# Designing a minibinder against a MarR family regulator

The target is a DNA-binding transcriptional regulator of the MarR family, from Bacillota. The site is mostly helical and mixes hydrophobic side chains with charged ones.

Target sequence: MHKKPTSCYCLKLRRTTGNLTRFYDKMLEPSEVTVSQYGLLLNISKAENGSLRELADMAELDRSTLARNIKPLIKKRLVCDTKADGARDSKLVLTRDGEKTLLQAAGLWSKAQEKIKEALGENGIIELEKMLKALEAL

Starting binder, 90 residues: SAELARRLRRGLTAIAAEAIFNGGNMSPEEIEEAERKLDAIAEDSGYDFEKSDDPLMKLAREAFEAGLAFVAAPQDEEKRKEFVRLLDKL

Folding the sequences together gives this model.
Amino acid sequence: MHKKPTSCYCLKLRRTTGNLTRFYDKMLEPSEVTVSQYGLLLNISKAENGSLRELADMAELDRSTLARNIKPLIKKRLVCDTKADGARDSKLVLTRDGEKTLLQAAGLWSKAQEKIKEALGENGIIELEKMLKALEAL
Amino acid sequence: SAELARRLRRGLTAIAAEAIFNGGNMSPEEIEEAERKLDAIAEDSGYDFEKSDDPLMKLAREAFEAGLAFVAAPQDEEKRKEFVRLLDKL
């Protein structure tokens, strides 16, 4: 049974975004983190304080969602909380394994970026950026 | 000394990851900012890399210099690999 093409632009974009995410996650497999987790490691590496508030703002997530997304990274020992006993706020930093994973994932992510540029070409990237900006302005 | 190297590695790693994320799209201003961040890391460490014979501090100097070379040419794959290789050793 053949899937009927949809005329719905929202469904088209959802399908494309899902496929793109799987492509990035596949490219990142050797690092054992997803593209979402790579983004969290990057934000933690850049954080001034490492608090949940700061990281939630950087990731554009609420604090509870961020805390949920951080737990697997702590379990993998890529991130640790250096909060002093009795301190109110978390202080999240990368472990040495987290630093190594971040740099490995960054290299794999860069190769995924190159494949997108190759698939769309320079003009295709320019047009994609224009279309995304137009849709975000709605 | 070991603590100093760890602080340097952490700062250099953040700069490496940021530069890789930006790829070859760094403006001259962004390159200059990355270079300033590298200099600030060396300054905050309070350590004079040029005067140390300590093997760990020599490795830290090599990593720092590789970082400068990479941020000055962020699209250069060989410089990225060398910087990352030295960070893995540090």

At the start, the binder's first helix makes most of the contacts. Its Thr13, Ala17, Ile20 and Phe21 face the target's Leu42, Leu102, Leu103, Ala106 and Trp109, while its Arg9 and Glu18 form salt bridges with target Glu99 and Lys46.

All structures and outcomes here come from computer models of the interface, and none is measured. Each step alters the working design, meaning the best so far, and is compared with it.

## 1. Thr13→Phe

With Thr13→Phe, the design is predicted to be a better binder. In helix 1, threonine touches target Glu99 and Leu103. Phenylalanine keeps these and reaches Ser45, Leu94 and Leu102, plausibly burying more hydrophobic surface. Binder Phe70, Pro74 and Gln75 also join the interface, while Leu87 and Asp88 lose contacts. Phe13 enters the working design.

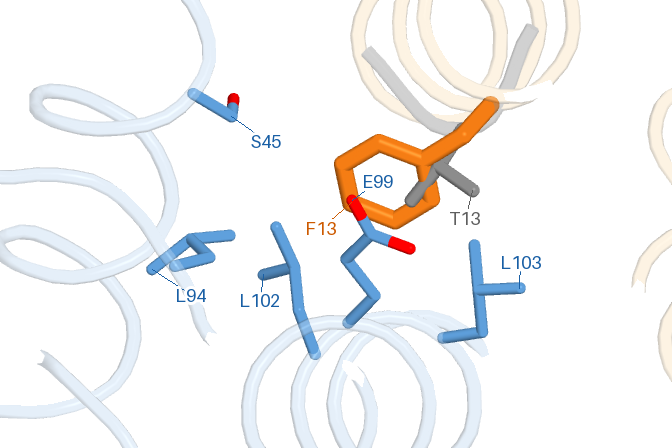
Thr13→Phe, with the old side chain gray, the new one orange, and target Ser45, Leu94, Glu99, Leu102 and Leu103 blue. The close-ups each come from a single predicted structure, whose polar contacts are dashed; the text goes by what most predictions agree on, which may be fewer bonds.

## 2. Phe21→Trp

Should the binder carry Phe21→Trp, its affinity is expected to hold steady. Both rings sit in helix 1 against target Leu42 and Trp109, and tryptophan also reaches Tyr38. Phenylalanine may already cover the useful part of this patch, and it stays.

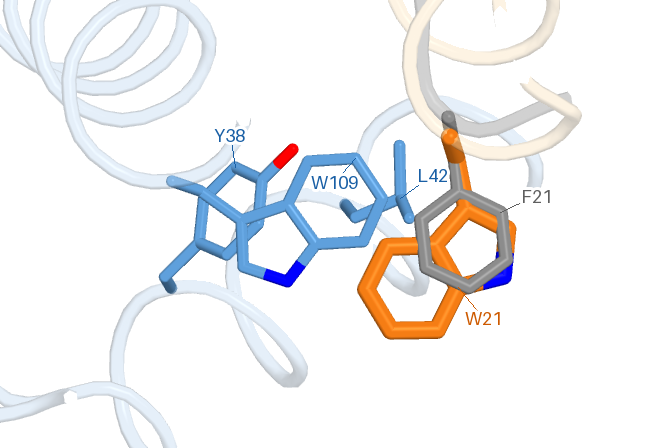
Phe21→Trp beside target Tyr38, Leu42 and Trp109.

## 3. Phe70→Tyr

The Phe70→Tyr variant is predicted to bind worse. This helix 3 ring still rests on target Leu103, and the added hydroxyl forms a hydrogen bond to that residue's backbone. The bond may not repay the cost of taking a polar group out of water. Phe70 is kept.

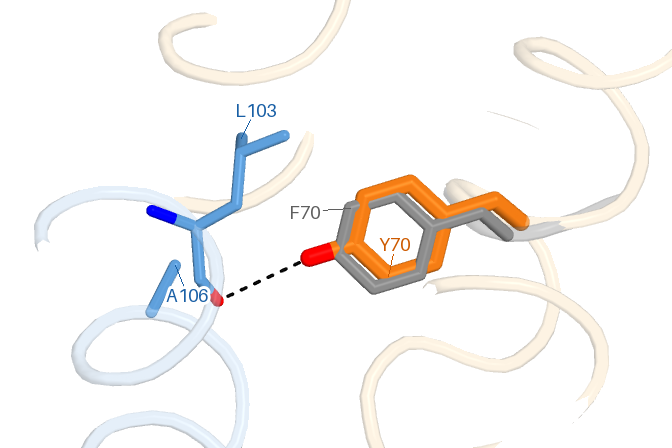
Phe70→Tyr near target Leu103 and Ala106.

## 4. Glu30→Asp

From what the model says, Glu30→Asp likely has no effect on binding. Neither acid makes lasting contact with the target from this spot in helix 2, so shortening the side chain while keeping its charge probably matters little. Glu30 remains.

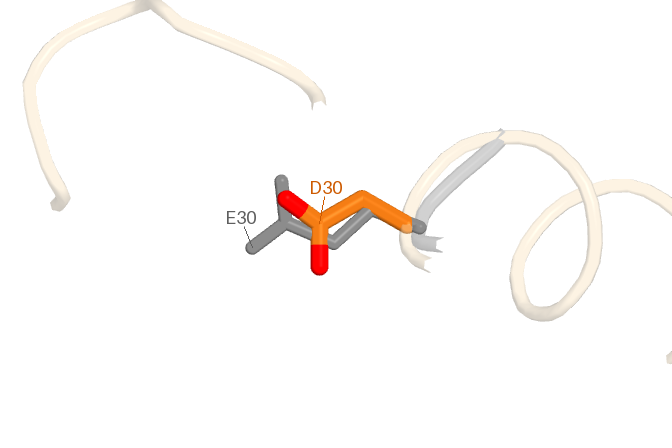
Glu30→Asp, with no target residue close enough to draw.

## 5. Ile20→Met and Gln75→Phe

According to the structural model, Ile20→Met with Gln75→Phe decreases binding. In helix 1, methionine touches target Ala106 as isoleucine does. In a binder loop, Gln75 contacts target Lys111 and hydrogen-bonds to Glu114, whereas phenylalanine lies against Ser110, Lys111 and Glu114 without that bond. A nonpolar ring may suit this polar patch poorly, but either change could be responsible. Both are dropped.

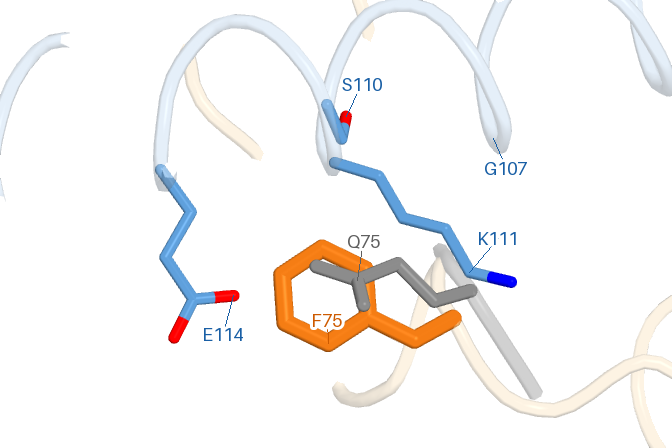
Gln75→Phe beside target Gly107, Ser110, Lys111 and Glu114.

## 6. Pro74→Lys

Pro74→Lys gives what is predicted to be a far poorer binder. Both loop residues touch target Ser110, so the contacts do not explain the loss. Proline restricts the backbone and may hold the loop in a useful shape. It stays.

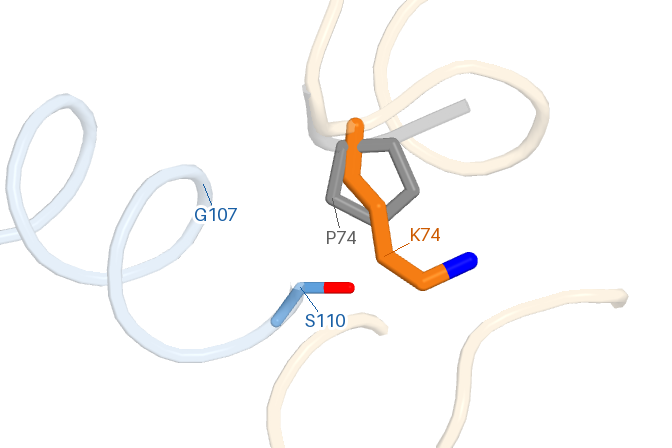
Pro74→Lys near target Gly107 and Ser110.

## 7. Asp88→Leu

Should the binder carry Asp88→Leu, its computed affinity falls sharply. Asp88, in helix 4, forms a salt bridge with target Lys100, which leucine cannot do. Losing the charge is a plausible cause, though the variant cannot be placed reliably on the target and its contacts are unknown. Asp88 is retained.

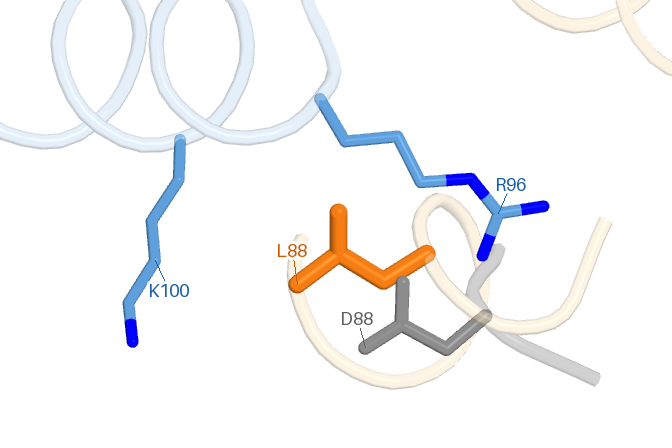
Asp88→Leu with target Arg96 and Lys100.

## 8. Phe70→Leu, Phe83→Thr and Asp88→Thr

The variant with Phe70→Leu, Phe83→Thr and Asp88→Thr is predicted to bind far worse. In the working design, Phe70 and Phe83 meet target Leu103 from helices 3 and 4, and Asp88 pairs with target Lys100. With the rings and the charge removed together, the model finds no trustworthy arrangement of the complex. No single change can be blamed, and none is kept.

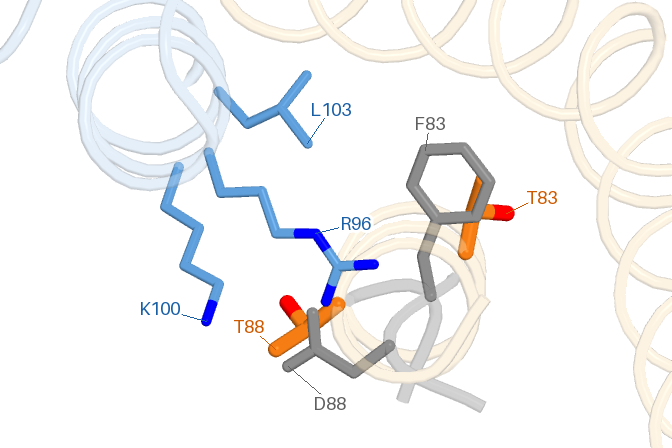
Asp88→Thr and Phe83→Thr, laid onto the earlier design's pose, near target Arg96, Lys100 and Leu103.

## 9. Ile20→Phe and Ser45→Ala

The model suggests that Ile20→Phe with Ser45→Ala likely enhances binding. Position 20 still touches target Ala106, and binder position 45, in helix 2, has no stable contact before or after. Binder Glu18 gains a salt bridge to target Lys46, Phe21 trades target Trp109 for Lys46, and Phe13 leaves target Ser45. Helix 1 may sit more favorably, but the credit cannot be divided. Both changes carry forward.

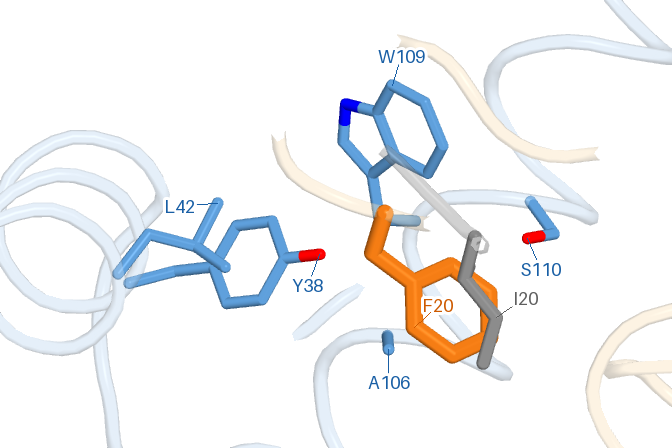
Ile20→Phe among target Tyr38, Leu42, Ala106, Trp109 and Ser110.

## 10. Phe13→Leu

According to the structural model, Phe13→Leu decreases binding. Leucine keeps contact with target Glu99 and Leu103 but misses Leu94 and Leu102. In this particular design, the lost reach may be costly, although one comparison cannot establish a general rule about size. Phe13 stays.

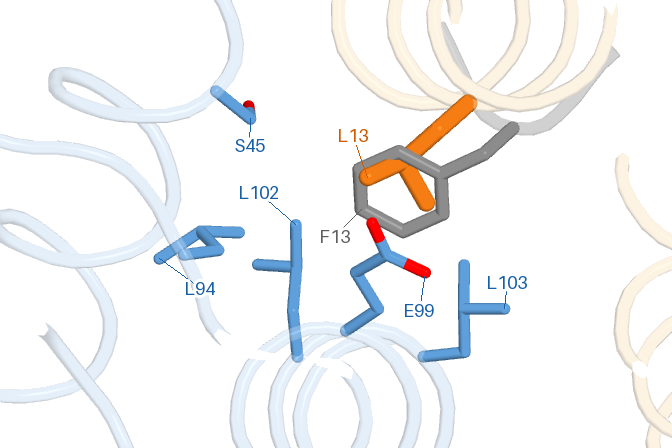
Phe13→Leu facing target Ser45, Leu94, Glu99, Leu102 and Leu103.

## 11. Gln75→Ser

With Gln75→Ser, the binder is predicted to be on par with the working design. The shorter loop residue keeps target Lys111 and gives up Ser110, while binder Phe21 picks up target Met58. A smaller polar side chain appears adequate beside this polar surface, but the change is not adopted.

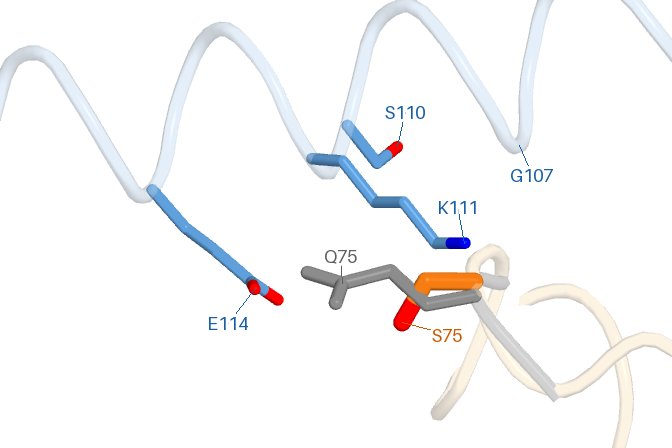
Gln75→Ser beside target Gly107, Ser110, Lys111 and Glu114.

## 12. Phe13→Val, Phe70→Tyr and Gln75→Met

Should the binder carry Phe13→Val, Phe70→Tyr and Gln75→Met, its affinity is expected to fall. Valine loses target Leu94 and Leu102, tyrosine exchanges nonpolar contact with Leu103 for a hydrogen bond to its backbone, and methionine loses Ser110. Binder Arg9, Arg10 and Ala17 gain contacts, while Phe21 leaves target Lys46. Tyr70 is unfavorable alone in step 3, so it may contribute here. The working design is unchanged.

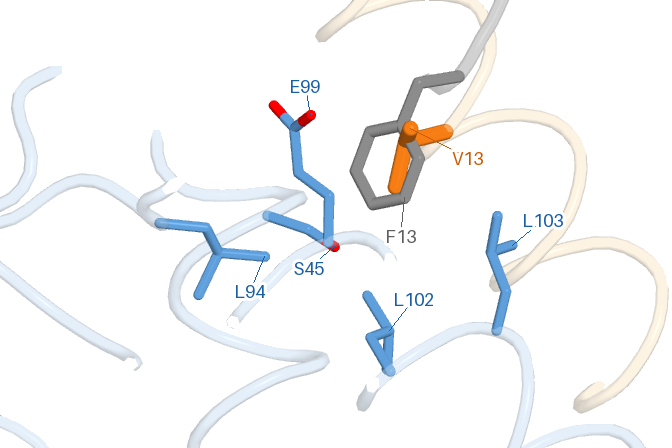
Phe13→Val facing target Ser45, Leu94, Glu99, Leu102 and Leu103.

## 13. Phe13→Thr, Phe20→Ile and Glu50→Leu

The variant with Phe13→Thr, Phe20→Ile and Glu50→Leu is predicted to bind better. Positions 13 and 20 return to their starting residues: threonine gives up target Leu94 and Leu102, while isoleucine touches Trp109 as well as Ala106. Loop position 50 makes no lasting target contact in either form.

Elsewhere, binder Arg10 meets target Val93 and forms a salt bridge with Glu99, Ala14 meets target Ser45, and Phe21 leaves target Lys46. These shifts may offset the loss of the ring at position 13, but no change is tested alone. All three enter the working design.

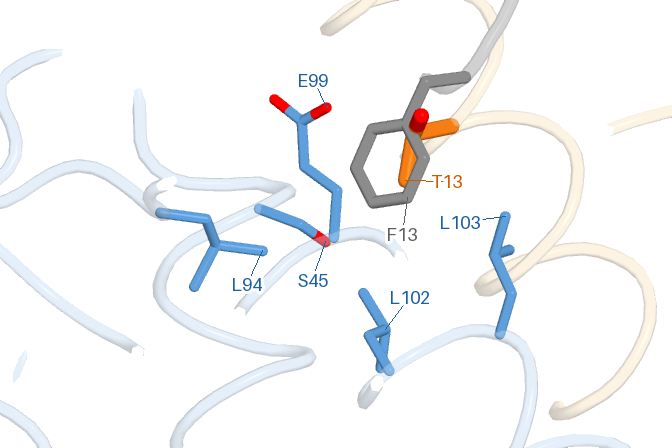
Phe13→Thr facing target Ser45, Leu94, Glu99, Leu102 and Leu103.

## 14. Phe21→Asp, Pro74→Gln and Leu87→Trp

From what the model says, combining Phe21→Asp, Pro74→Gln and Leu87→Trp likely diminishes binding. Aspartate loses target Trp109 and puts a charge against Leu42. Glutamine adds a hydrogen bond to target Ser110. In helix 4, where leucine only grazes target Arg96 and Leu103, tryptophan lies against Arg96, Glu99 and Lys100.

Other hydrogen bonds appear, but binder Arg9, Arg10 and Glu18 lose their salt bridges. Those losses and the charge on a hydrophobic patch may outweigh the gains. The set is discarded.

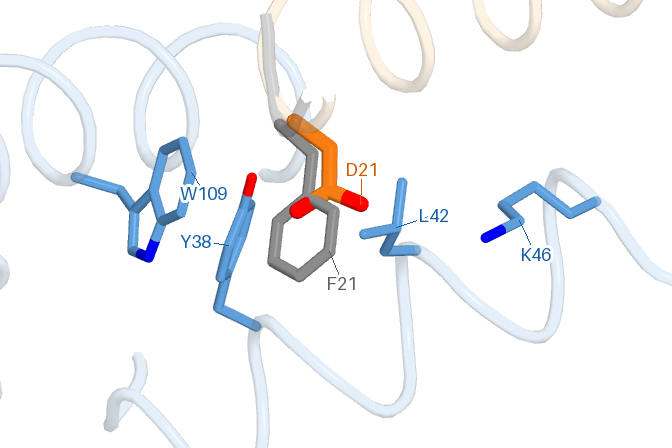
Phe21→Asp beside target Tyr38, Leu42, Lys46 and Trp109.

## 15. Arg10→Lys, Ala17→Trp and Phe21→Leu

According to the structural model, Arg10→Lys, Ala17→Trp and Phe21→Leu together greatly decrease binding. All lie in helix 1. Lysine loses target Val93 and the Glu99 salt bridge, while leucine keeps Leu42 and Trp109. Tryptophan extends beyond alanine's contact with target Leu102 to Leu42, Lys46 and Ser45, hydrogen-bonding to the last.

Its bulk may displace its neighbors, since binder Ala14 loses target Ser45 and Glu18 loses its bridge to Lys46, but the cause is not isolated. None of the changes is kept.

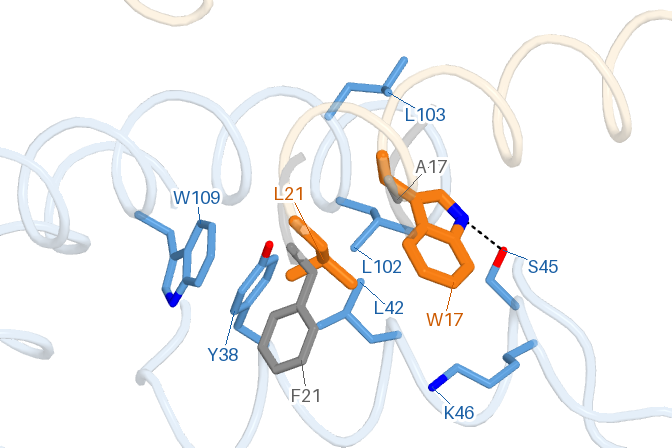
Ala17→Trp and Phe21→Leu among target residues including Leu42, Ser45, Lys46, Leu102 and Trp109.

## 16. Arg9→Ala

Arg9→Ala gives what is predicted to be a much poorer binder. From helix 1, arginine forms a salt bridge with target Glu99 and lies along Arg96 despite their like charges. Alanine only brushes Glu99. Binder Arg6 takes over those partners and Leu87 gains a backbone hydrogen bond, yet Arg10, Phe70 and Pro74 lose contacts. Arg9 may therefore help position the whole binder, and it stays.

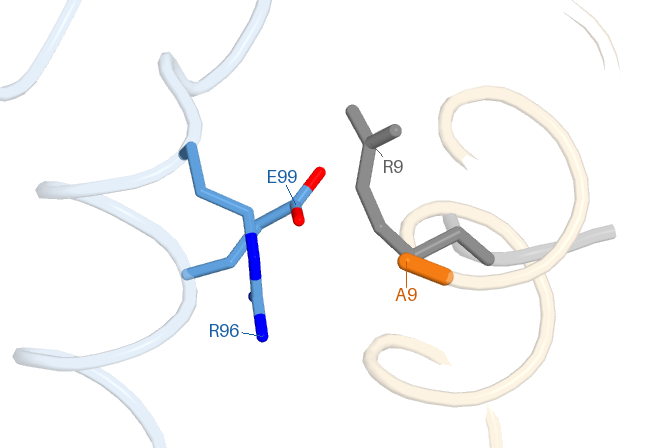
Arg9→Ala beside target Arg96 and Glu99.

## The final design

The best design is the one from step 13: SAELARRLRRGLTAIAAEAIFNGGNMSPEEIEEAERKLDAIAEDAGYDFLKSDDPLMKLAREAFEAGLAFVAAPQDEEKRKEFVRLLDKL

It is predicted to bind far better than the start, and its interface is modelled with confidence. Because positions 13 and 20 revert, it differs only by Ser45→Ala and Glu50→Leu. Neither binder residue contacts the target steadily, so their own contacts do not explain the gain. An effect on the binder's fold or orientation is possible.

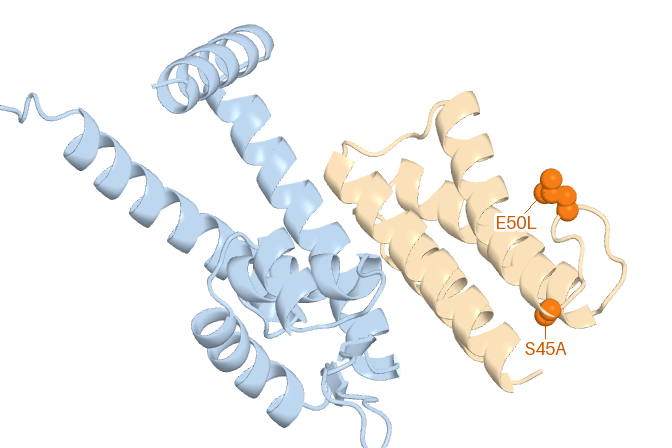
The final complex, with the target pale blue, the binder pale orange, and the changed side chains of Ser45→Ala and Glu50→Leu as orange spheres.

## What this target wants from a binder

The predictions favor a first helix with compact residues at 13, 14 and 17, followed by hydrophobic Ile20 and an aromatic residue at 21, covering the target surface around Leu42, Leu102, Leu103, Ala106 and Trp109. Position 13 depends on context and can also take phenylalanine. Binder Phe70 and Phe83 add nonpolar contact with target Leu103.

Around this core, they favor complementary charges: binder Arg9 and Arg10 for target Glu99, Glu18 for target Lys46, and Asp88 for target Arg96 and Lys100. Single changes support Arg9 and Asp88 most directly. Beside target Ser110 and Lys111, they favor proline at 74 and a polar residue at 75.

They disfavor removing Arg9, Pro74 or Asp88, or adding a hydroxyl at 70. Combined changes also caution against bulk at 17 and an acid at 21. Extra contacts alone do not ensure better predicted binding, and positions away from the interface deserve attention too.